Nanobody mutations against a Bacillales ABM domain-containing protein

The target is an ABM domain-containing protein from Bacillales.

Target sequence: MSQFSLFGKFTVEEENRDLLADILLEAAESMKEQEACEVYIVSVSESEADAVYVYETWRDEEAHQASLSLEVTQKLISRAKPIITGMERIQSLKTLGGKGV

Starting nanobody, numbered sequentially along the chain: QVQLVQSGGGLVQAGGSLRLSCAASVRVDNLFPVGWYRQAPGKQRELVADINIQGKLKYADSGKGRFTISRDNAKNTVYLQMNRLKPEDTAVYYCHAKELLFYGDDAWGQGTQVTVSS

Computed backbone of the complex, before any changes:
Amino acid sequence: MSQFSLFGKFTVEEENRDLLADILLEAAESMKEQEACEVYIVSVSESEADAVYVYETWRDEEAHQASLSLEVTQKLISRAKPIITGMERIQSLKTLGGKGV
Amino acid sequence: QVQLVQSGGGLVQAGGSLRLSCAASVRVDNLFPVGWYRQAPGKQRELVADINIQGKLKYADSGKGRFTISRDNAKNTVYLQMNRLKPEDTAVYYCHAKELLFYGDDAWGQGTQVTVSS
């Protein structure tokens, strides 16, 4: 059974990149308690001082949608919202499997 | 996916008022921007009003002073109050939003016809 993955990025002022990364890593730690979330990876690139990337995999799209109601997700939104200057959905993916999933 | 369901359009005489509603399947304070576009026959879709990520309101010149955008977080609904309507306001009006947890993916409502007769 295939899984649902999202790959996206947030942009911030450069002085806020590490803060956003820390906020997202806290969310990633909380996802360890979410059985429906298989992967939640936060990344940065040396070539983009104003961006933080997130790759996440969920058992299905419905499980991802349900996560929007979680207290941890609402805390993430409230902390990230004031510093985000932009967003980009790079790709929505049907994950067929692989090492780590 | 975010669902945006519109209501409140119709036929009104010039000088009248209408309020458009857009109910979201997610919390409206998670949508950035959220707002309204319109498309008249033979014209391109154009912004009417929106609320950006900081909560700042923006209005197109065509409706400035007559149109008011607002949101009700308890009802997950965004409104466009349109007063002193003119025949040139005749168009299909669309609710539009970008969603943070889908990394700014666009969501559009189904559209509602507003017709202003003279």

Every structure and binding effect described here is a computational prediction, not a measurement.

The first design makes L101S in the nanobody's CDR3, where Leu101 rests against the target's helical residues Leu68, Thr73 and Ile77. What this does to predicted binding, relative to the starting sequence, is reduce it. The variant has no reliable docked position, probably because serine is too short to cover that largely nonpolar patch. The starting sequence remains the reference, meaning the best design so far.

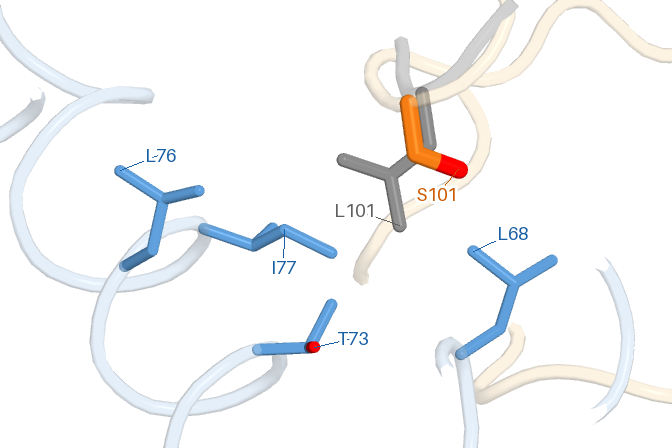
L101S near target Leu68, Thr73 and Ile77, with the old side chain gray, the new one orange and target residues blue. Dashes in these pictures mark polar contacts in a single prediction; a bond that most other predictions lack is treated as absent in the text.

Next door, L100A replaces a leucine that lies against target Phe10 and Met87, both on strands. The mutation produces weaker predicted binding. Again the model cannot place the nanobody with confidence. A lone methyl group presumably leaves much of the hydrophobic surface uncovered, and Leu100 stays.

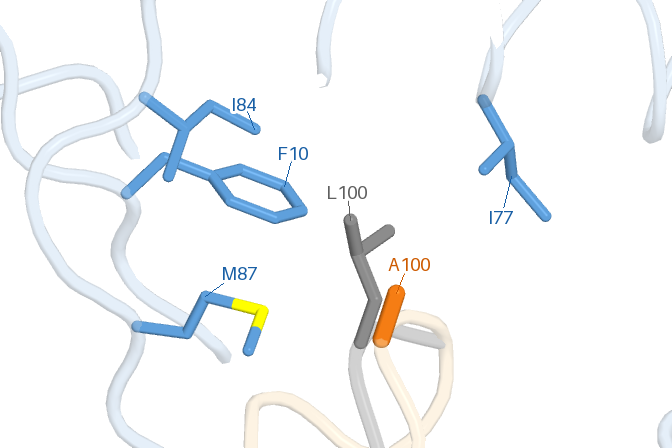
L100A with target Phe10, Ile77, Ile84 and Met87.

V26S changes a CDR1 valine that only grazes target Gln65 and Leu68. With it in place, the nanobody is expected to bind about as well as the reference. Ser26 makes no lasting contact, and an unfavorable approach between nanobody Arg71 and target Lys81 disappears without evident benefit. The valine seems to contribute little here, and the reference is unchanged.

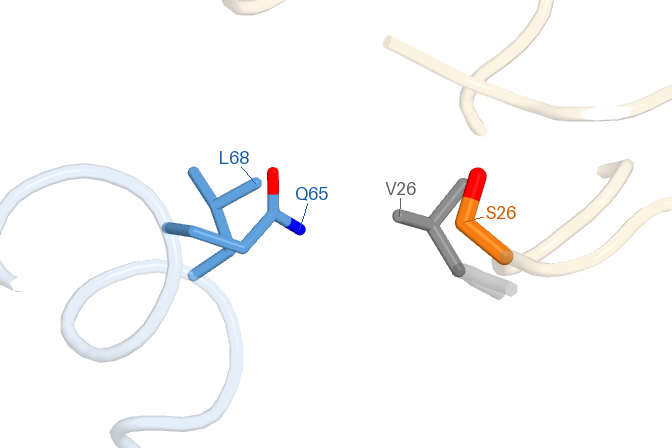
V26S beside target Gln65 and Leu68.

F102S+D105E alters two CDR3 residues. Phe102 sits against target Phe4, Leu6 and His64, while Asp105 forms a salt bridge with target Arg89. The predicted binding is improved, and this becomes the reference. Ser102 only brushes Leu6, His64 and Arg89. Glu105 keeps the salt bridge, although it approaches the like-charged target Glu61, and nanobody Gln1 gains a backbone hydrogen bond to target Gln65. Removing the ring may let the loop settle better, or the longer acid may suit Arg89, but the two effects cannot be separated.

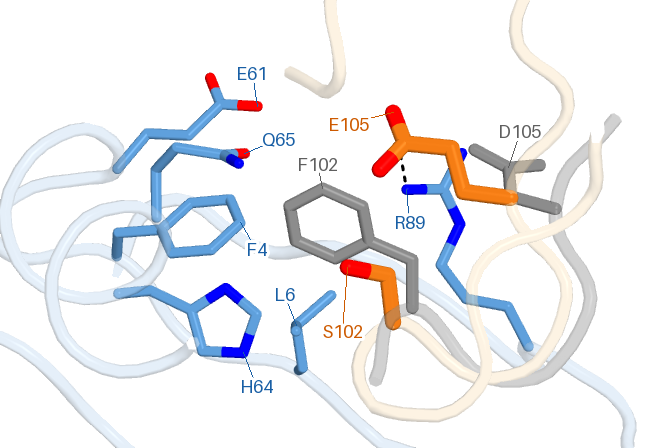
F102S+D105E among target Phe4, Leu6, Glu61, His64 and Arg89.

G104M adds a side chain to a CDR3 glycine that lightly touches target Met87. Modelled engagement falls far below the reference. No dependable complex emerges. Glycine allows backbone angles and close approaches that other residues do not, so methionine may distort the loop or crowd the target's strand. Gly104 is kept.

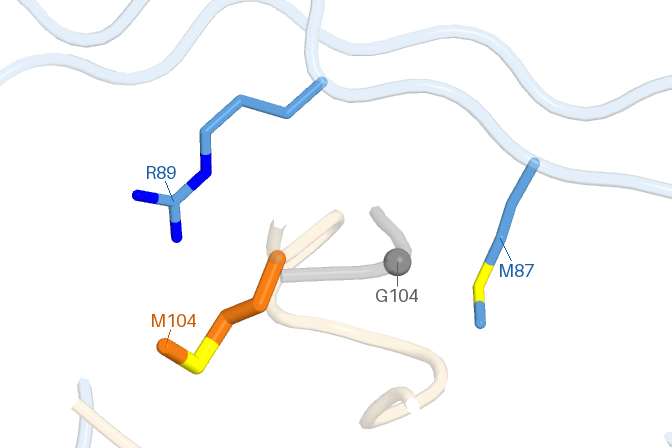
G104M next to target Met87 and Arg89.

L100K+Y103K puts two lysines into CDR3. In the reference, Leu100 contacts target Phe10, Ile77 and Met87. Tyr103 lies across target Leu6, Gly8, Phe10, Val54, Glu56 and Arg89, hydrogen bonding to Glu56 and pairing backbone to backbone with Arg89. The computed result is much weaker binding, and the pair is dropped. The docking becomes uncertain. Burying charges on mostly nonpolar surface is probably costly, though either lysine could be responsible.

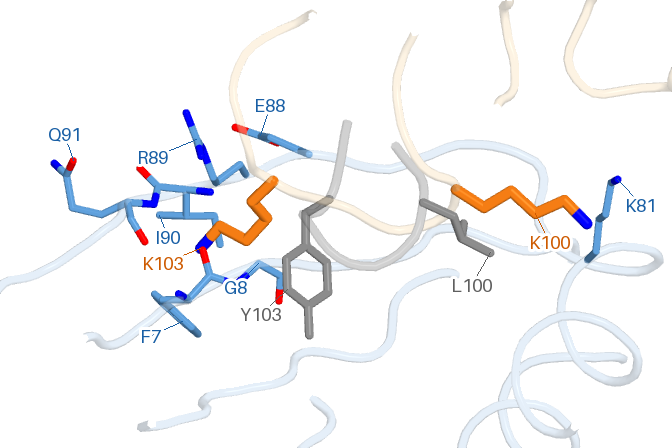
L100K+Y103K laid onto the earlier design's pose, with target Phe7, Gly8, Lys81, Glu88 and Arg89.

L101R returns to the leucine that now touches target Leu68 and Ile77 and makes a backbone hydrogen bond to His64. What it does to predicted binding is improve it, giving a new reference. Arg101 keeps that bond, lies along Leu68 and Thr73, forms a salt bridge with target Glu56, and hydrogen bonds to His64, Ser67 and Thr73. Nanobody Leu100 also reaches target Leu76, and Glu105 is no longer close to target Glu61. Unlike serine, arginine has a long aliphatic stem, which likely covers the patch while delivering its charge to suitable partners.

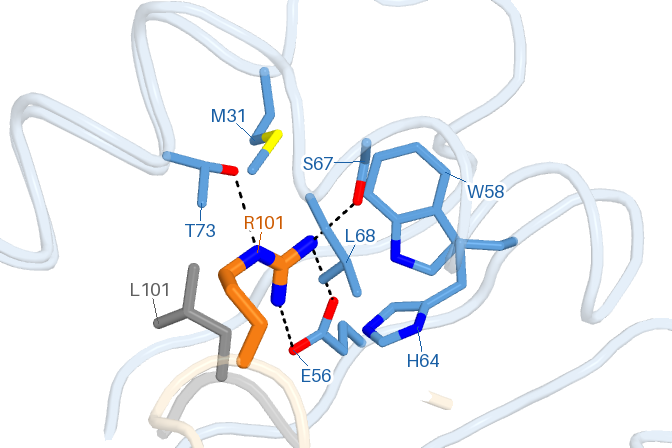
L101R with target Glu56, His64, Ser67, Leu68 and Thr73.

S102A+Y103F removes a hydroxyl from each of two CDR3 neighbors. Ser102 has only glancing contacts, whereas the Tyr103 hydroxyl bonds to target Glu56. The pair produces far weaker predicted binding and is discarded. The model finds no convincing pose. Phenylalanine keeps the ring but cannot satisfy Glu56, which makes it the natural suspect, although the alanine may contribute too.

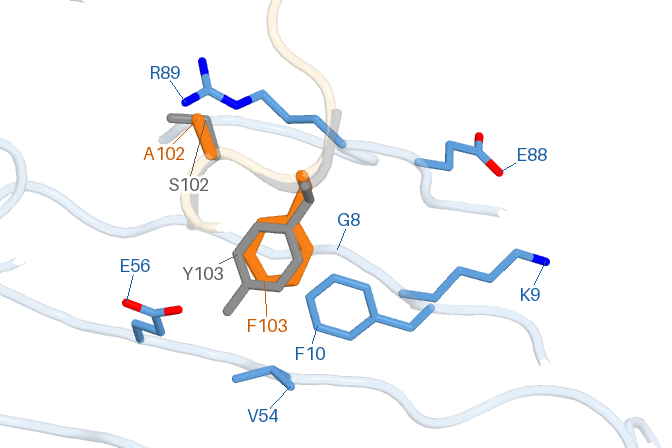
S102A+Y103F near target Gly8, Phe10, Val54, Glu56 and Arg89.

N30F+E105Y swaps two polar residues for aromatics. Asn30 in CDR1 hydrogen bonds to target Gln74 and touches Ile77, and Glu105 holds the salt bridge to target Arg89. With both mutations, the nanobody is predicted to bind about the same, so the reference stands. Phe30 leans on Gln74 and Ile77, and Tyr105 on Arg89. The rings may repay the lost polar bonds, or one change may offset the other. Either way, the salt bridge looks dispensable in this combination.

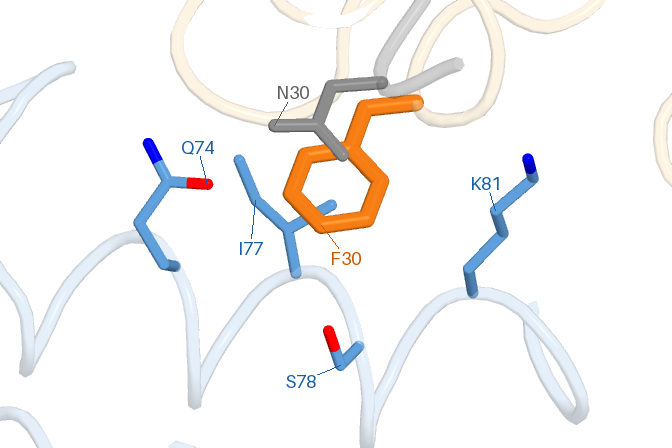
The N30F mutation with target Gln74, Ile77, Ser78 and Lys81.

I53L+L100Q changes CDR2 Ile53, which touches target Lys81, and Leu100, which contacts target Phe10, Leu76, Ile77 and Met87. Predicted binding is weakened, and neither mutation is kept. Leu53 still meets Lys81, but Gln100 retains only Ile77 and Met87. New CDR1 contacts with target Ser69 and Gln74 apparently do not compensate. A polar amide at a hydrophobic site is the likelier cause, though it is not tested alone.

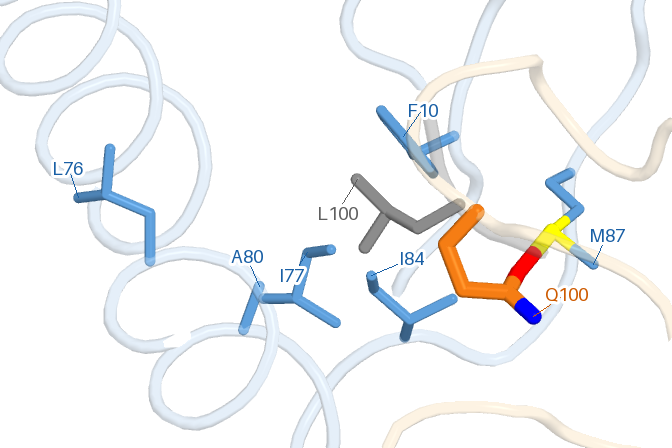
The L100Q mutation with target Phe10, Leu76, Ile77 and Met87.

D29Q+K98I+E105D spans two loops. Asp29 in CDR1 makes a backbone hydrogen bond to target Lys81, Lys98 in CDR3 skims target Met87, and Glu105 pairs with target Arg89. Modelled engagement is sharply reduced, and the reference holds. There is no trustworthy pose, so the contacts cannot identify the cause. Aspartate at 105 forms the salt bridge in the starting sequence, which casts some suspicion on the other two mutations.

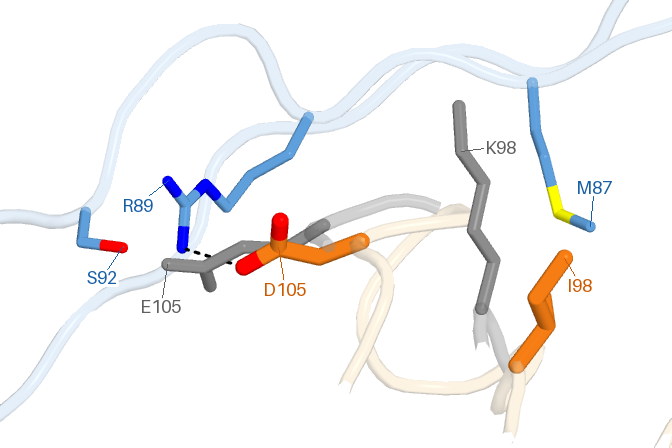
K98I and E105D near target Met87, Arg89 and Ser92.

Y103Q replaces only the tyrosine that covers the target's strands and bonds to Glu56. The computed result is weaker binding, so Tyr103 stays. Gln103 still hydrogen bonds to Glu56, pairs with the Arg89 backbone and touches Leu6, Gly8 and Phe10, even adding a bond to the Gly8 backbone. However, it no longer packs against Val54, Glu56 or Arg89, and nanobody Asn30 lets go of target Gln74 and Ile77. Hydrogen bonding seems enough to preserve the pose, but not to replace the ring's broad contact.

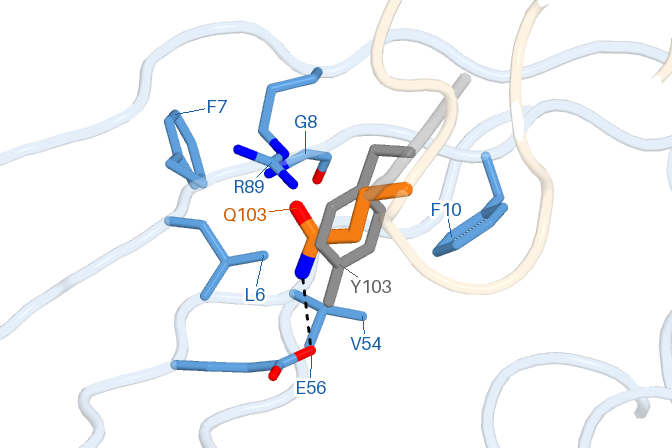
Y103Q with target Leu6, Gly8, Phe10, Val54, Glu56 and Arg89.

P33V+K56R+R101M changes one residue in each CDR. Pro33 and Lys56 have no persistent target contact, while Arg101 holds its polar network around target Glu56. What the combination does to predicted binding is improve it greatly, and it becomes the reference. Met101 gives up the salt bridge, keeps the backbone bond to His64, and nestles among target Phe10, Leu68, Leu76 and Ile77. In CDR1, Asp29 gains a salt bridge and Asn30 a hydrogen bond to target Lys81, while Phe32 shifts from Lys81 to Ile84.

Flexible methionine plausibly fills this hydrophobic pocket without the cost of burying a charge. Still, it cannot take sole credit. Val33 and Arg56 stay clear of the target, but replacing a proline could reshape CDR1.

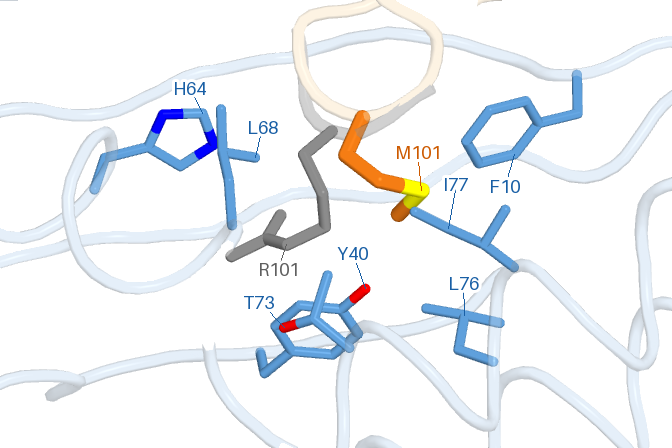
The R101M mutation among target Phe10, His64, Leu68, Leu76 and Ile77.

L100A+E105I shortens Leu100, now against target Phe10 and Ile77, and removes the acid paired with target Arg89. It produces weaker predicted binding and is not adopted. Ala100 touches Ile77 and Met87 but misses Phe10, and Ile105 meets Arg89 without a salt bridge. CDR1 picks up hydrogen bonds to target Ser69 and Gln74. The earlier result for L100A alone suggests that alanine explains at least part of the loss.

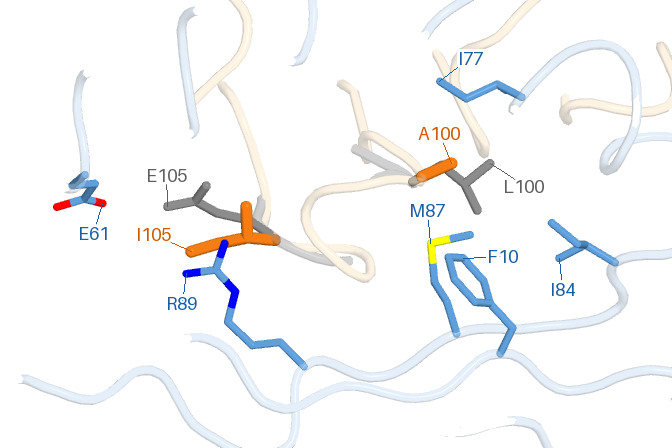
L100A+E105I with target Phe10, Ile77, Met87 and Arg89.

Y103V puts a short, branched side chain in place of the tyrosine spanning target Leu6, Phe10, Val54 and Glu56. With it, the nanobody is expected to bind far worse, so the reference is unchanged. No well-defined complex is found. Valine offers neither the ring's area nor a hydrogen bond to Glu56, which may be why it fares worse than glutamine did on the previous reference.

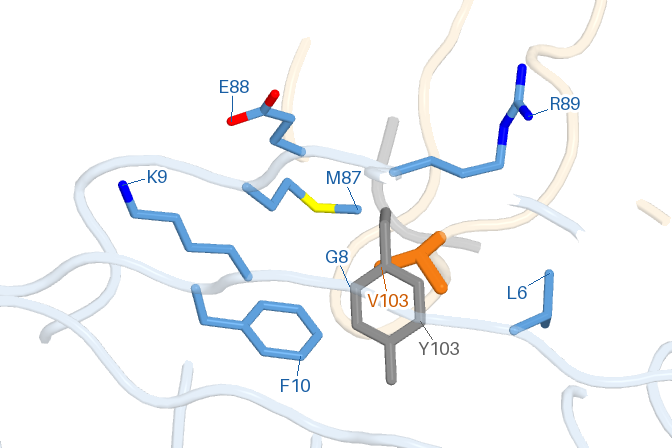
Y103V near target Leu6, Gly8, Phe10 and Arg89.

E99Y+L100F enlarges CDR3 Glu99, which touches target Leu68, and Leu100, which touches target Phe10 and Ile77. Predicted binding is greatly weakened, and the pair is rejected. Tyr99 stays on Leu68, and Phe100 extends its reach to Ala80, Ile84 and Met87. Yet nanobody Met101, while gaining target Thr73, loses Phe10 and its backbone bond to His64, and Lys98 leaves target Met87. The added bulk, from either ring or both, may push Met101 out of its seat.

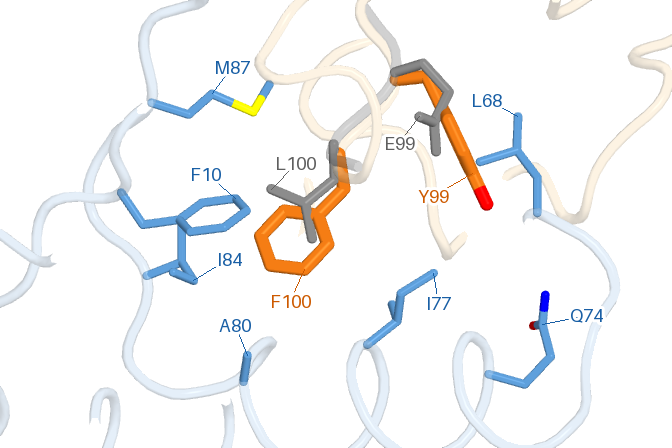
E99Y+L100F with target Phe10, Leu68, Ile77, Ala80, Ile84 and Met87.

The best design overall is P33V+K56R+L101M+F102S+D105E relative to the start. It has a confidently modelled interface and is predicted to bind far better than the starting nanobody.

Its sequence: QVQLVQSGGGLVQAGGSLRLSCAASVRVDNLFVVGWYRQAPGKQRELVADINIQGRLKYADSGKGRFTISRDNAKNTVYLQMNRLKPEDTAVYYCHAKELMSYGEDAWGQGTQVTVSS

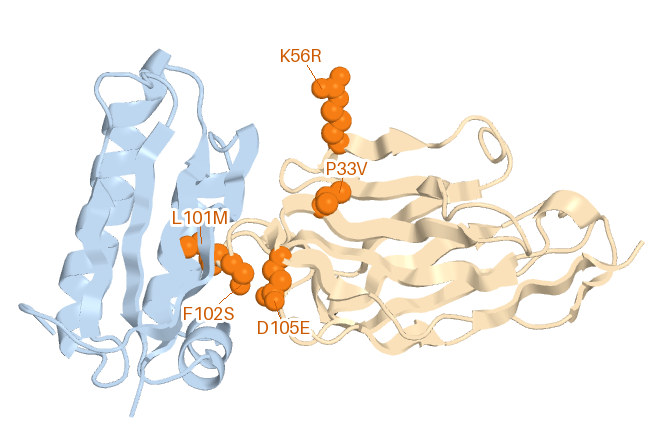
The whole final complex, with the target pale blue, the nanobody pale orange and side chains that differ from the start as orange spheres.

The predictions favor a nanobody whose CDR3 bridges the target's strands and helices. Position 103 does best as tyrosine, with its ring over target Leu6, Gly8, Phe10 and Val54, its hydroxyl on Glu56 and its backbone paired with Arg89. Position 100 favors leucine against target Phe10 and Ile77. Position 101 favors a long, flexible side chain, either arginine reaching target Glu56 or, in the best combination, methionine among Phe10, Leu68, Leu76 and Ile77.

Around that core, the models favor glycine at 104 and accommodate serine at 102. Glutamate at 105 pairs with target Arg89 but appears negotiable, while nanobody Asp29, Asn30 and Phe32 add support around target Gln74, Lys81 and Ile84. The predictions argue against shrinking 100 or 101, replacing Tyr103 and adding bulk at 104. From combined mutations only, they also discourage polar residues at 100 and paired aromatics at 99 and 100.